The target is the phosphocarrier protein HPr from Coriobacteriia.

Target sequence: MVSKQTTIINATGLHARPASVFVSEAKKFESNVTIKNVDKDSAPVNAKSIMMILAAGLGTGTKIEIACDGADEQAALDALIALVDSGFGE

Starting minibinder sequence: SDEEVHRRMHKLLSIIFKHLARNKPLAEAVKKNPEVAKKFAETVNEILMKFLPLIERDPEKADKFIDEVENNPDMTPEEILALVEKYLQ

Predicted complex (target, then binder):
């Protein structure tokens, strides 16, 4: 299992469209992927579930932790951190 | 707008859970059986992932889809999924 923290920088946060992009990218990997709100010390949620990401309400400026566990865990983590740090094209 | 897409996604999710609450046999099965709960969650996630492109392509058609689901409280999650697929054609 590998994990890394980053901060959400795009103006809408993990709104429906960025959330869909994140979920679609996460589903490309075999690893289990979780995301949590570090600022609130929330429980990790399944990052391949758009329902769970929308319910988590991850807004701009939120510090998050992405954790990946599986055969491709480092590739998954690198891709998803890069996606968040890109700001989803916003 | 992203706000309008987000609002529509949350509205559909709310309606799906209202339908679950009204369908007592399914609601009880979801509560008691982890495999049923998992299948329900997977179907709902697939519905939402297909609903998003419907909103983006045709928001008025997306609103008609929401209305059809809301007005038919006996629809199962599988029937809702089939309906969104039909709307995407």
């Amino acid at each position: 299992m590998v994990s890394k923290q980053t901060t959400i920088i795009n103006a809408t946060g993990l709104h429906a469209r960025p959330a869909s992009v994140f979920v679609s990218e996460a589903k490309k990997f075999e690893s289990n992927v979780t995301i949590k709100n570090v600022d609130k010390d929330s429980a990790p949620v399944n990052a391949k579930s758009i329902m769970m990401i929308l319910a988590a309400g991850l807004g701009t400026g939120t510090k998050i932790e992405i954790a990946c566990d599986g055969a491709d865990e480092q590739a998954a983590l690198d891709a998803l951190i890069a996606l968040v740090d890109s700001g989803f094209g916003e | 707008s992203d706000e309008e897409v987000h609002r529509r996604m949350h509205k559909l999710l709310s309606i799906i859970f209202k339908h679950l609450a009204r369908n007592k046999p399914l609601a009880e099965a979801v509560k008691k059986n982890p495999e049923v709960a998992k299948k329900f969650a997977e179907t709902v996630n697939e519905i939402l992932m297909k609903f998003l492109p419907l909103i983006e392509r045709d928001p008025e058609k997306a609103d008609k889809f929401i209305d059809e689901v809301e007005n038919n409280p006996d629809m199962t999650p599988e029937e809702i999924l089939a309906l969104v697929e039909k709307y995407l054609q």

All structures and binding outcomes described here are computational predictions, not measurements.

The first candidate, E3I/M9S, changes two residues in binder helix 1: Glu3, which has no stable target contact, and Met9, which rests against target Leu54. It ranks far below the starting design, which serves as the reference. No reliable binding pose emerges, possibly because serine cannot supply the nonpolar surface of methionine.

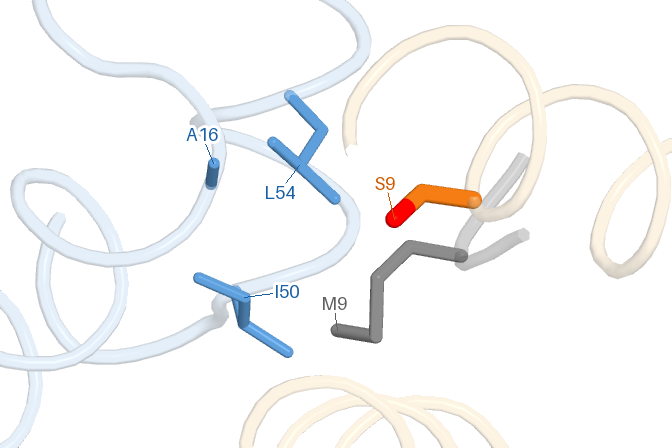
M9S beside target Ala16, Ile50 and Leu54, with the old side chain gray, the new one orange and target residues blue. In every panel, a dashed line is a polar contact in that particular model; the description keeps to bonds found in a majority of the models.

H6T/E56K replaces His6, which touches target His15, and Glu56 in helix 3, which forms a salt bridge with target Arg17. The pair is expected to reduce affinity sharply. The complex is no longer modelled with confidence, and repulsion between lysine and arginine is a plausible contributor.

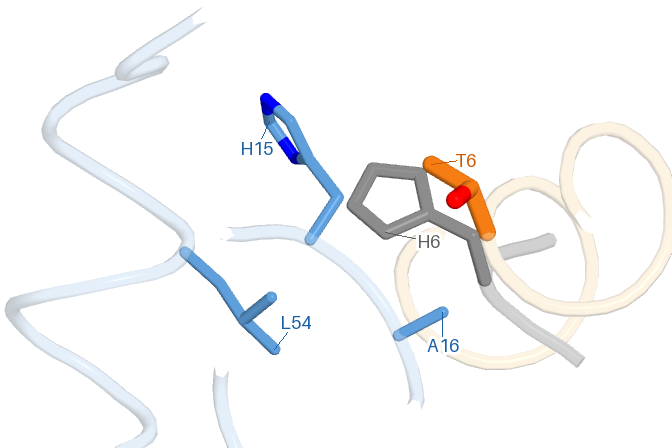
H6T near target His15, Ala16 and Leu54.

F17Y/E56K combines the same charge reversal with a hydroxyl on binder Phe17, which contacts target Met51. This candidate also ranks far lower and lacks a dependable pose. Suspicion falls on the shared E56K, although it is not tested alone.

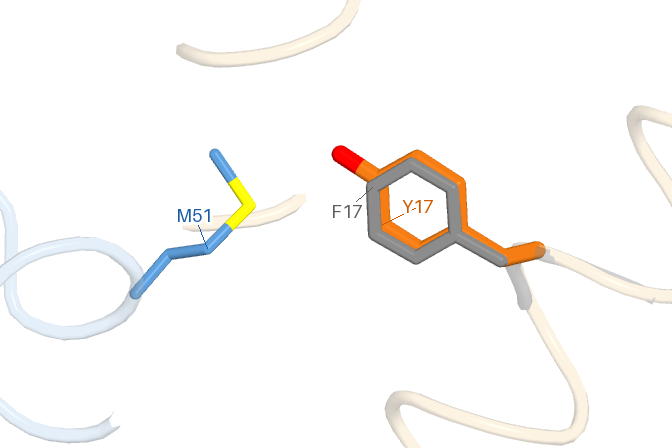
F17Y, overlaid on the reference pose, beside target Met51.

In helix 3, A41E/M49Y alters Ala41, which makes no consistent contact, and Met49, which lies against target Ser20, Val23 and Ile50. The ranking is essentially unchanged, and the reference stays. Glu41 hydrogen-bonds to target Ser49 and meets Met51 and Met52, while Tyr49 keeps only target Ile50, so gains and losses may cancel.

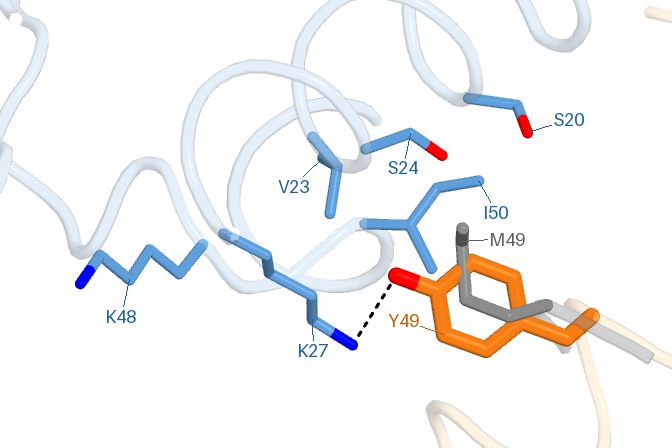
M49Y among target Ser20, Val23 and Ile50.

N45Q/L48S edits Asn45, which hydrogen-bonds to target Ser49 and the Met51 backbone, and Leu48, which covers target Ile50 and Met51. Predicted affinity drops steeply, and the binder cannot be placed reliably. Glutamine may be too long for those hydrogen bonds, serine too small and polar for the hydrophobic patch, or both.

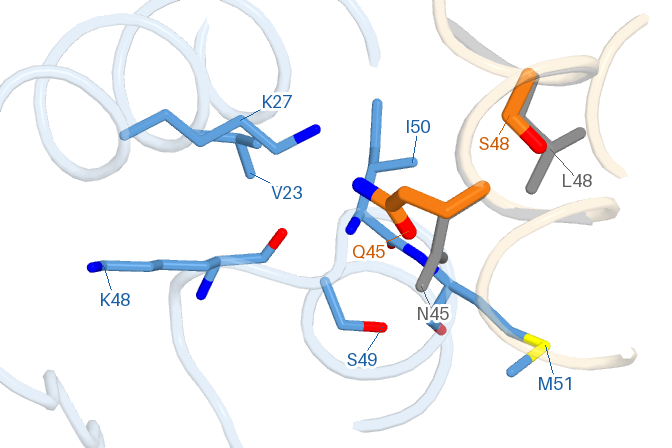
N45Q/L48S, overlaid on the reference pose, near target Ser49, Ile50 and Met51.

F17R/L52E puts charges in place of Phe17, next to target Met51, and Leu52, next to target Ala16 and Arg17. It ranks much lower. There is no trustworthy pose to inspect, but both sites probably suit nonpolar side chains better.

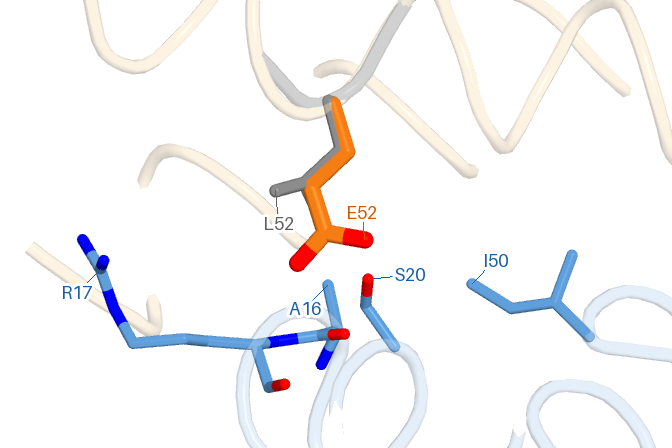
L52E, overlaid on the reference pose, near target Ala16, Arg17 and Ser20.

M9F/V44M enlarges Met9, the neighbor of target Leu54, and Val44, which grazes target Met51. The candidate ranks lower, and its pose is uncertain. Both replacements are hydrophobic, so the difficulty may lie in size or shape.

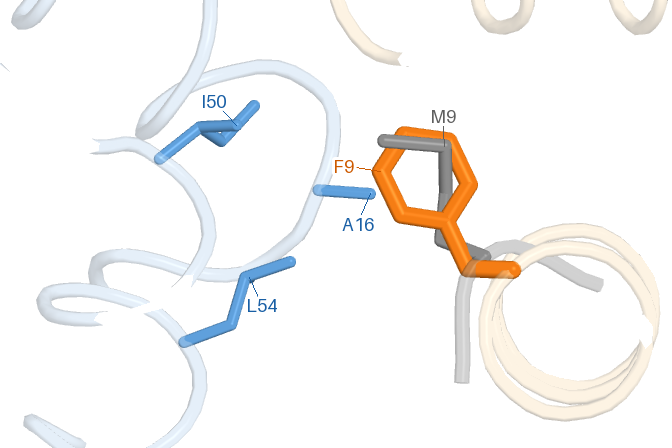
M9F beside target Ala16, Ile50 and Leu54.

E56D shortens the binder glutamate that lies along target Arg17 and pairs with its charge. This single edit is expected to enhance affinity greatly, and the candidate becomes the reference. Asp56 retains the salt bridge without the packing. A shorter, less flexible side chain may hold the ion pair at lower entropic cost, though the contacts alone do not explain so large a gain.

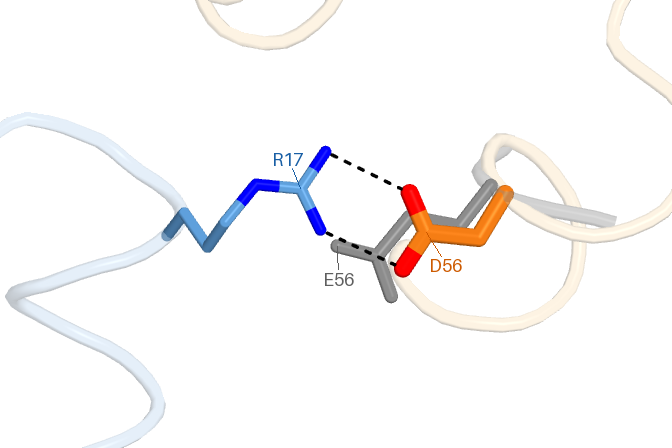
E56D beside target Arg17.

A41Q/N45D changes Ala41, now in marginal contact with target Met51, and Asn45, the hydrogen-bond partner of target Ser49 and the Met51 backbone. It ranks higher, and both edits join the reference. Gln41 settles against target Ser49 and Met51, while Asp45 keeps the earlier bonds and adds packing and a backbone hydrogen bond at target Ile50. Binder Met49 loses target Val23. A carboxylate is well suited to accepting bonds from backbone amides, but either edit could account for the gain.

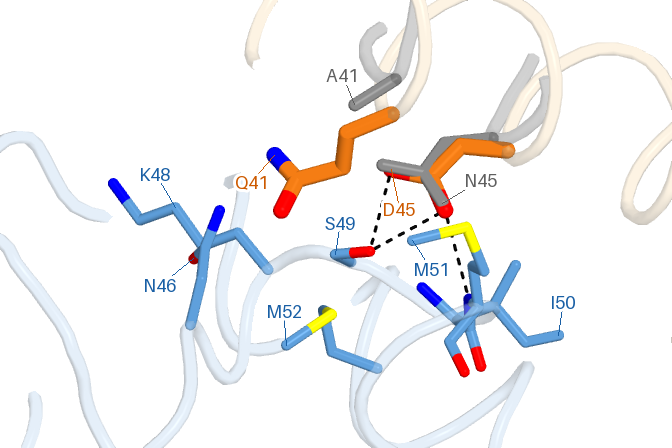
A41Q/N45D near target Ser49, Ile50, Met51 and Met52.

V5L/L13I varies Val5, which contacts target Arg17, and Leu13, which only brushes target Met51, Leu54 and Ala55. Predicted affinity holds about level, and neither edit is kept. Leu5 additionally reaches target Ala16 and Ile13 meets target Leu54, suggesting that these sites accept similar aliphatic residues without clear benefit.

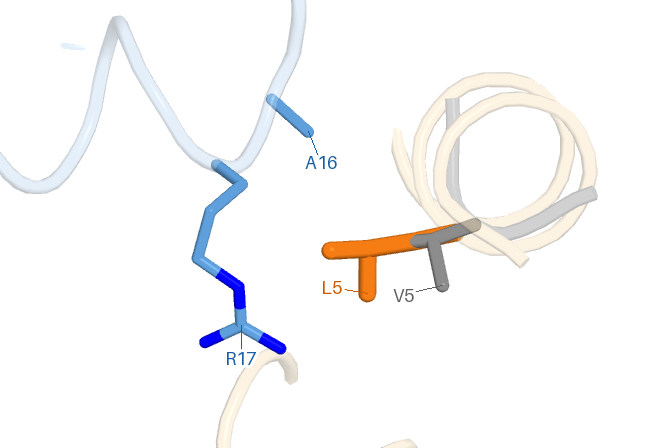
V5L beside target Ala16 and Arg17.

D2E/F40L alters Asp2, which forms a salt bridge with target Arg17 close to the like-charged target Glu90, and Phe40, which lightly touches target Met51. The candidate ranks alongside the reference and does not replace it. Glu2 preserves the bridge and Leu40 makes no lasting contact, consistent with some tolerance at both positions.

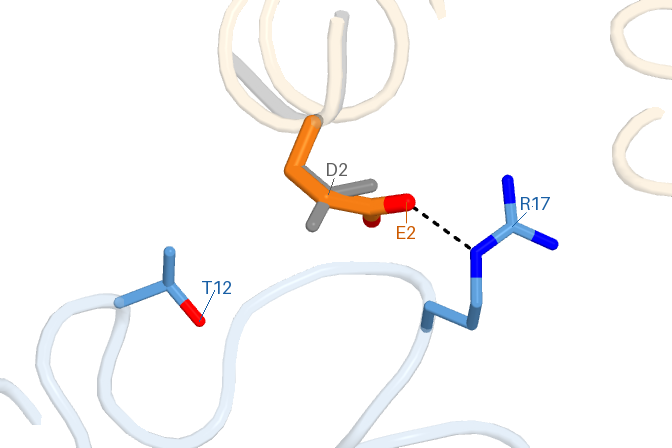
D2E near target Thr12 and Arg17.

D2E/D45E lengthens both Asp2 and Asp45, the latter bonded to target Ser49 and the backbone of Ile50 and Met51. It is expected to reduce affinity substantially. Glu45 gains a salt bridge to target Lys27 but gives up the Met51 backbone bond, and binder Gln41 loses target Ser49. Since D2E is tolerated in the preceding candidate, D45E is the likelier cause, perhaps because its extra methylene fits this target loop poorly.

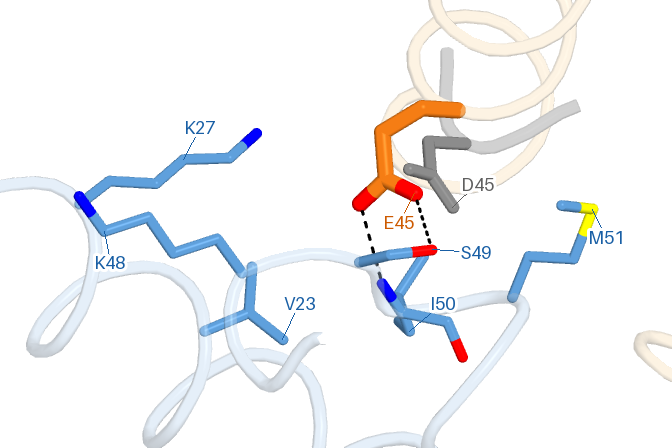
D45E among target Lys27, Ser49, Ile50 and Met51.

H6N/I66L replaces His6, which touches target His15 and hydrogen-bonds to the Ala16 backbone, and Ile66 in helix 4, which has no regular target contact. It ranks higher and becomes the reference. Asn6 keeps only the backbone bond, and Leu66 remains off the interface. Binder Leu13 and Leu52 gain contacts with target Leu54 and Arg17, respectively. The binder may seat more closely, but the contributions of the two edits cannot be separated.

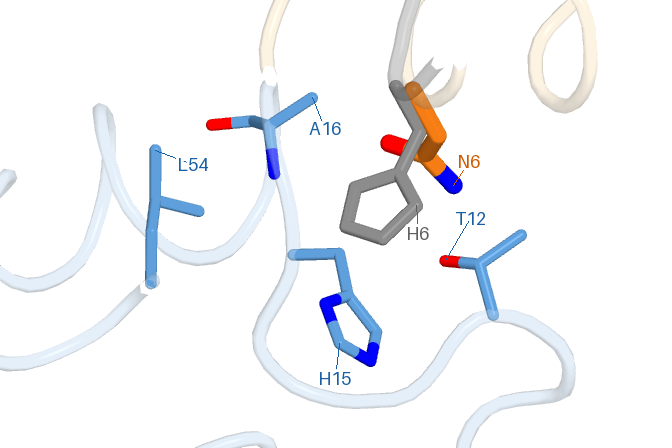
H6N near target His15, Ala16 and Leu54.

N6S/L52Y shrinks Asn6, bonded to the target Ala16 backbone, and enlarges Leu52, which leans on target Arg17. The result ranks far lower. Ser6 loses the hydrogen bond, Tyr52 contacts target Arg17 and Ser20, and the salt bridge from binder Asp56 disappears. The ring may disturb the arginine, compounding the loss at position 6.

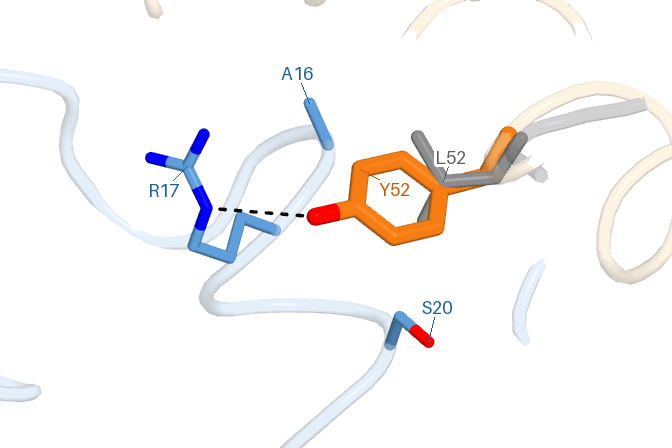
L52Y beside target Ala16, Arg17 and Ser20.

H10M exchanges binder His10, which hydrogen-bonds to target His15 and touches Leu54. No appreciable change in affinity is expected, and the reference stands. Met10 retains only the Leu54 contact, so the hydrogen bond appears dispensable or is offset by nonpolar packing.

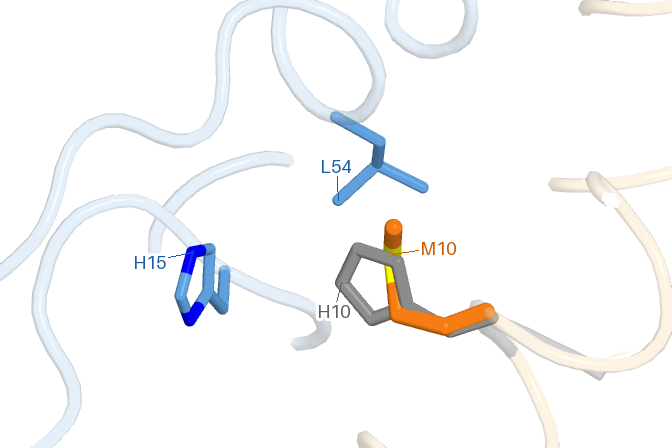
H10M beside target His15 and Leu54.

Q41L/D56W places hydrophobic residues at Gln41, which contacts target Ser49 and Met51, and at Asp56, the charge partner of target Arg17. It ranks far below the reference. Leu41 keeps only Met51, Trp56 lies against Arg17 without a salt bridge, and several helix 1 contacts rearrange. Loss of the ion pair probably matters, in line with the E56K candidates, though Q41L may contribute.

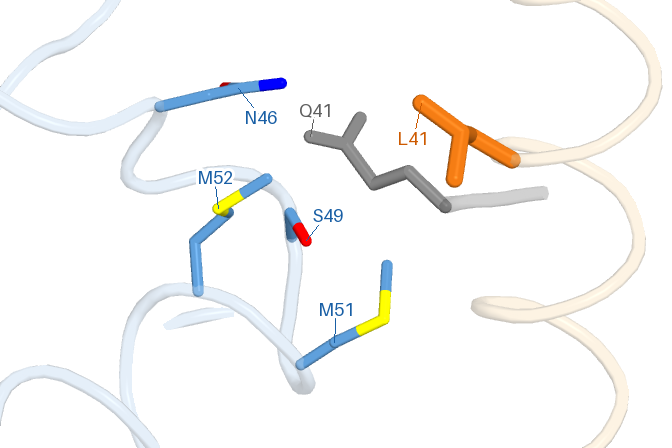
Q41L near target Ser49, Met51 and Met52.

H10M/F17M substitutes methionine for His10, beside target His15 and Leu54, and for Phe17, beside target Met51. The rank is about the same, and the edits are not carried forward. Met10 again touches Leu54, while Met17 has no persistent contact. Binder helix 3 may cover target Met51 adequately without the Phe17 ring.

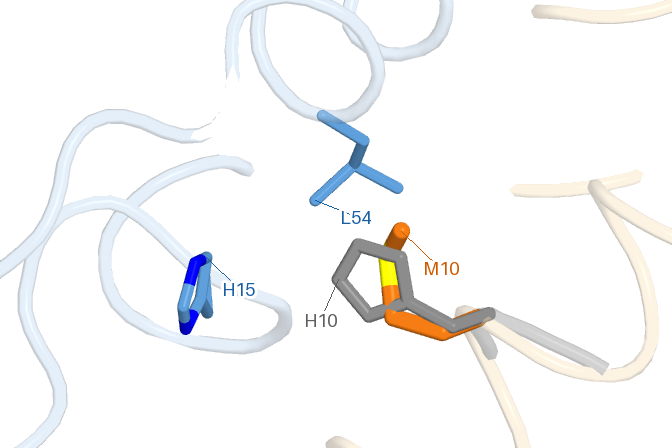
H10M with target His15 and Leu54.

L13K/M49W changes Leu13, which contacts target Leu54, and Met49, which contacts target Ser20 and Ile50. A large reduction in affinity is predicted. Trp49 extends to target Val23 and Ser24, but Lys13 merely skims target Met51, and binder Val5, Phe40 and Gln41 lose contacts. A charge beside the hydrophobic patch, or displacement by the bulky indole, could be responsible.

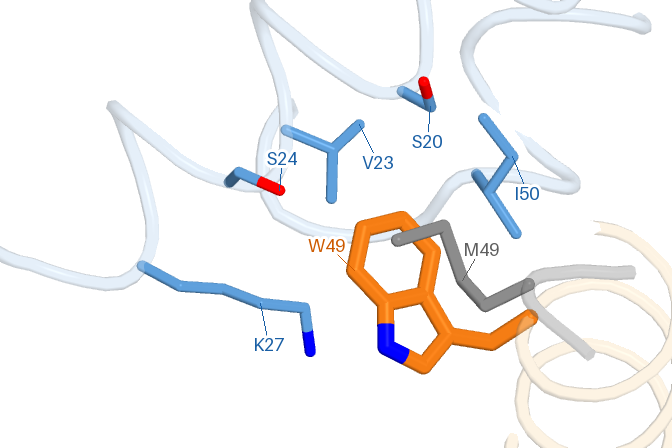
M49W among target Ser20, Val23, Ser24 and Ile50.

D45E/L52V lengthens Asp45, bonded to target Ser49, Ile50 and Met51, and shortens Leu52, next to target Arg17. It ranks much lower. Glu45 keeps the hydrogen bonds but shifts its packing from Ile50 to Met51, and Val52 touches target Ala16, Arg17 and Ser20. Binder Asp2 loses its salt bridge, and Val5 and Leu13 change partners. Both D45E candidates fare poorly, suggesting that glutamate fits only at a cost to neighboring contacts, although L52V may share the blame here.

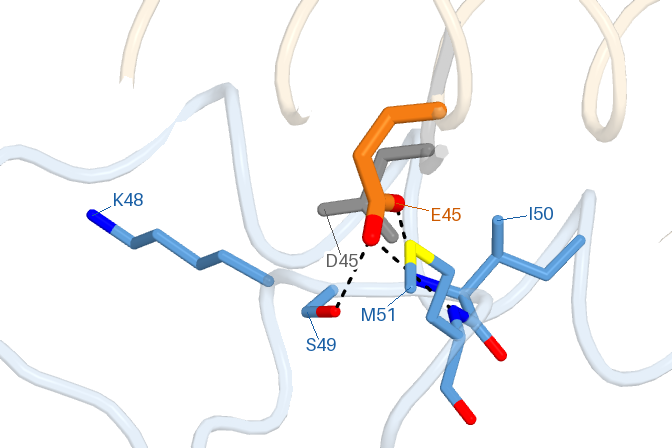
D45E near target Ser49, Ile50 and Met51.

The best design overall carries H6N/A41Q/N45D/E56D/I66L. It ranks far higher than the start and has a confidently predicted interface.

Final sequence: SDEEVNRRMHKLLSIIFKHLARNKPLAEAVKKNPEVAKKFQETVDEILMKFLPLIDRDPEKADKFLDEVENNPDMTPEEILALVEKYLQ

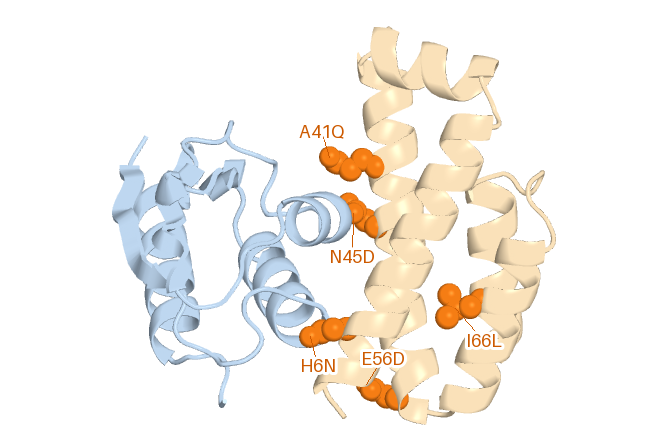
The final complex, with the target pale blue, the binder pale orange and the side chains that differ from the start as orange spheres.

The predictions favor a binder that places short acidic side chains at two sites: Asp56 against target Arg17, and Asp45 against target Ser49 and the backbone of Ile50 and Met51. The evidence is strongest for Asp56, whose effect is isolated. Asp45, its neighbor Gln41, and Asn6 at the target Ala16 backbone are supported by paired edits. Around these polar contacts, the preferred design keeps moderately sized nonpolar residues, with binder Met9, Leu13, Leu48, Met49 and Leu52 covering target Ala16, Arg17, Ile50, Met51 and Leu54. Binder positions 2, 5, 10 and 40 appear more permissive, and position 17 accepts methionine.

Judging mostly from paired edits, the changes to avoid are loss of the negative charge at binder position 56, a longer side chain at 45, charged or small polar residues at the hydrophobic contacts, and aromatic bulk at 9 or 52.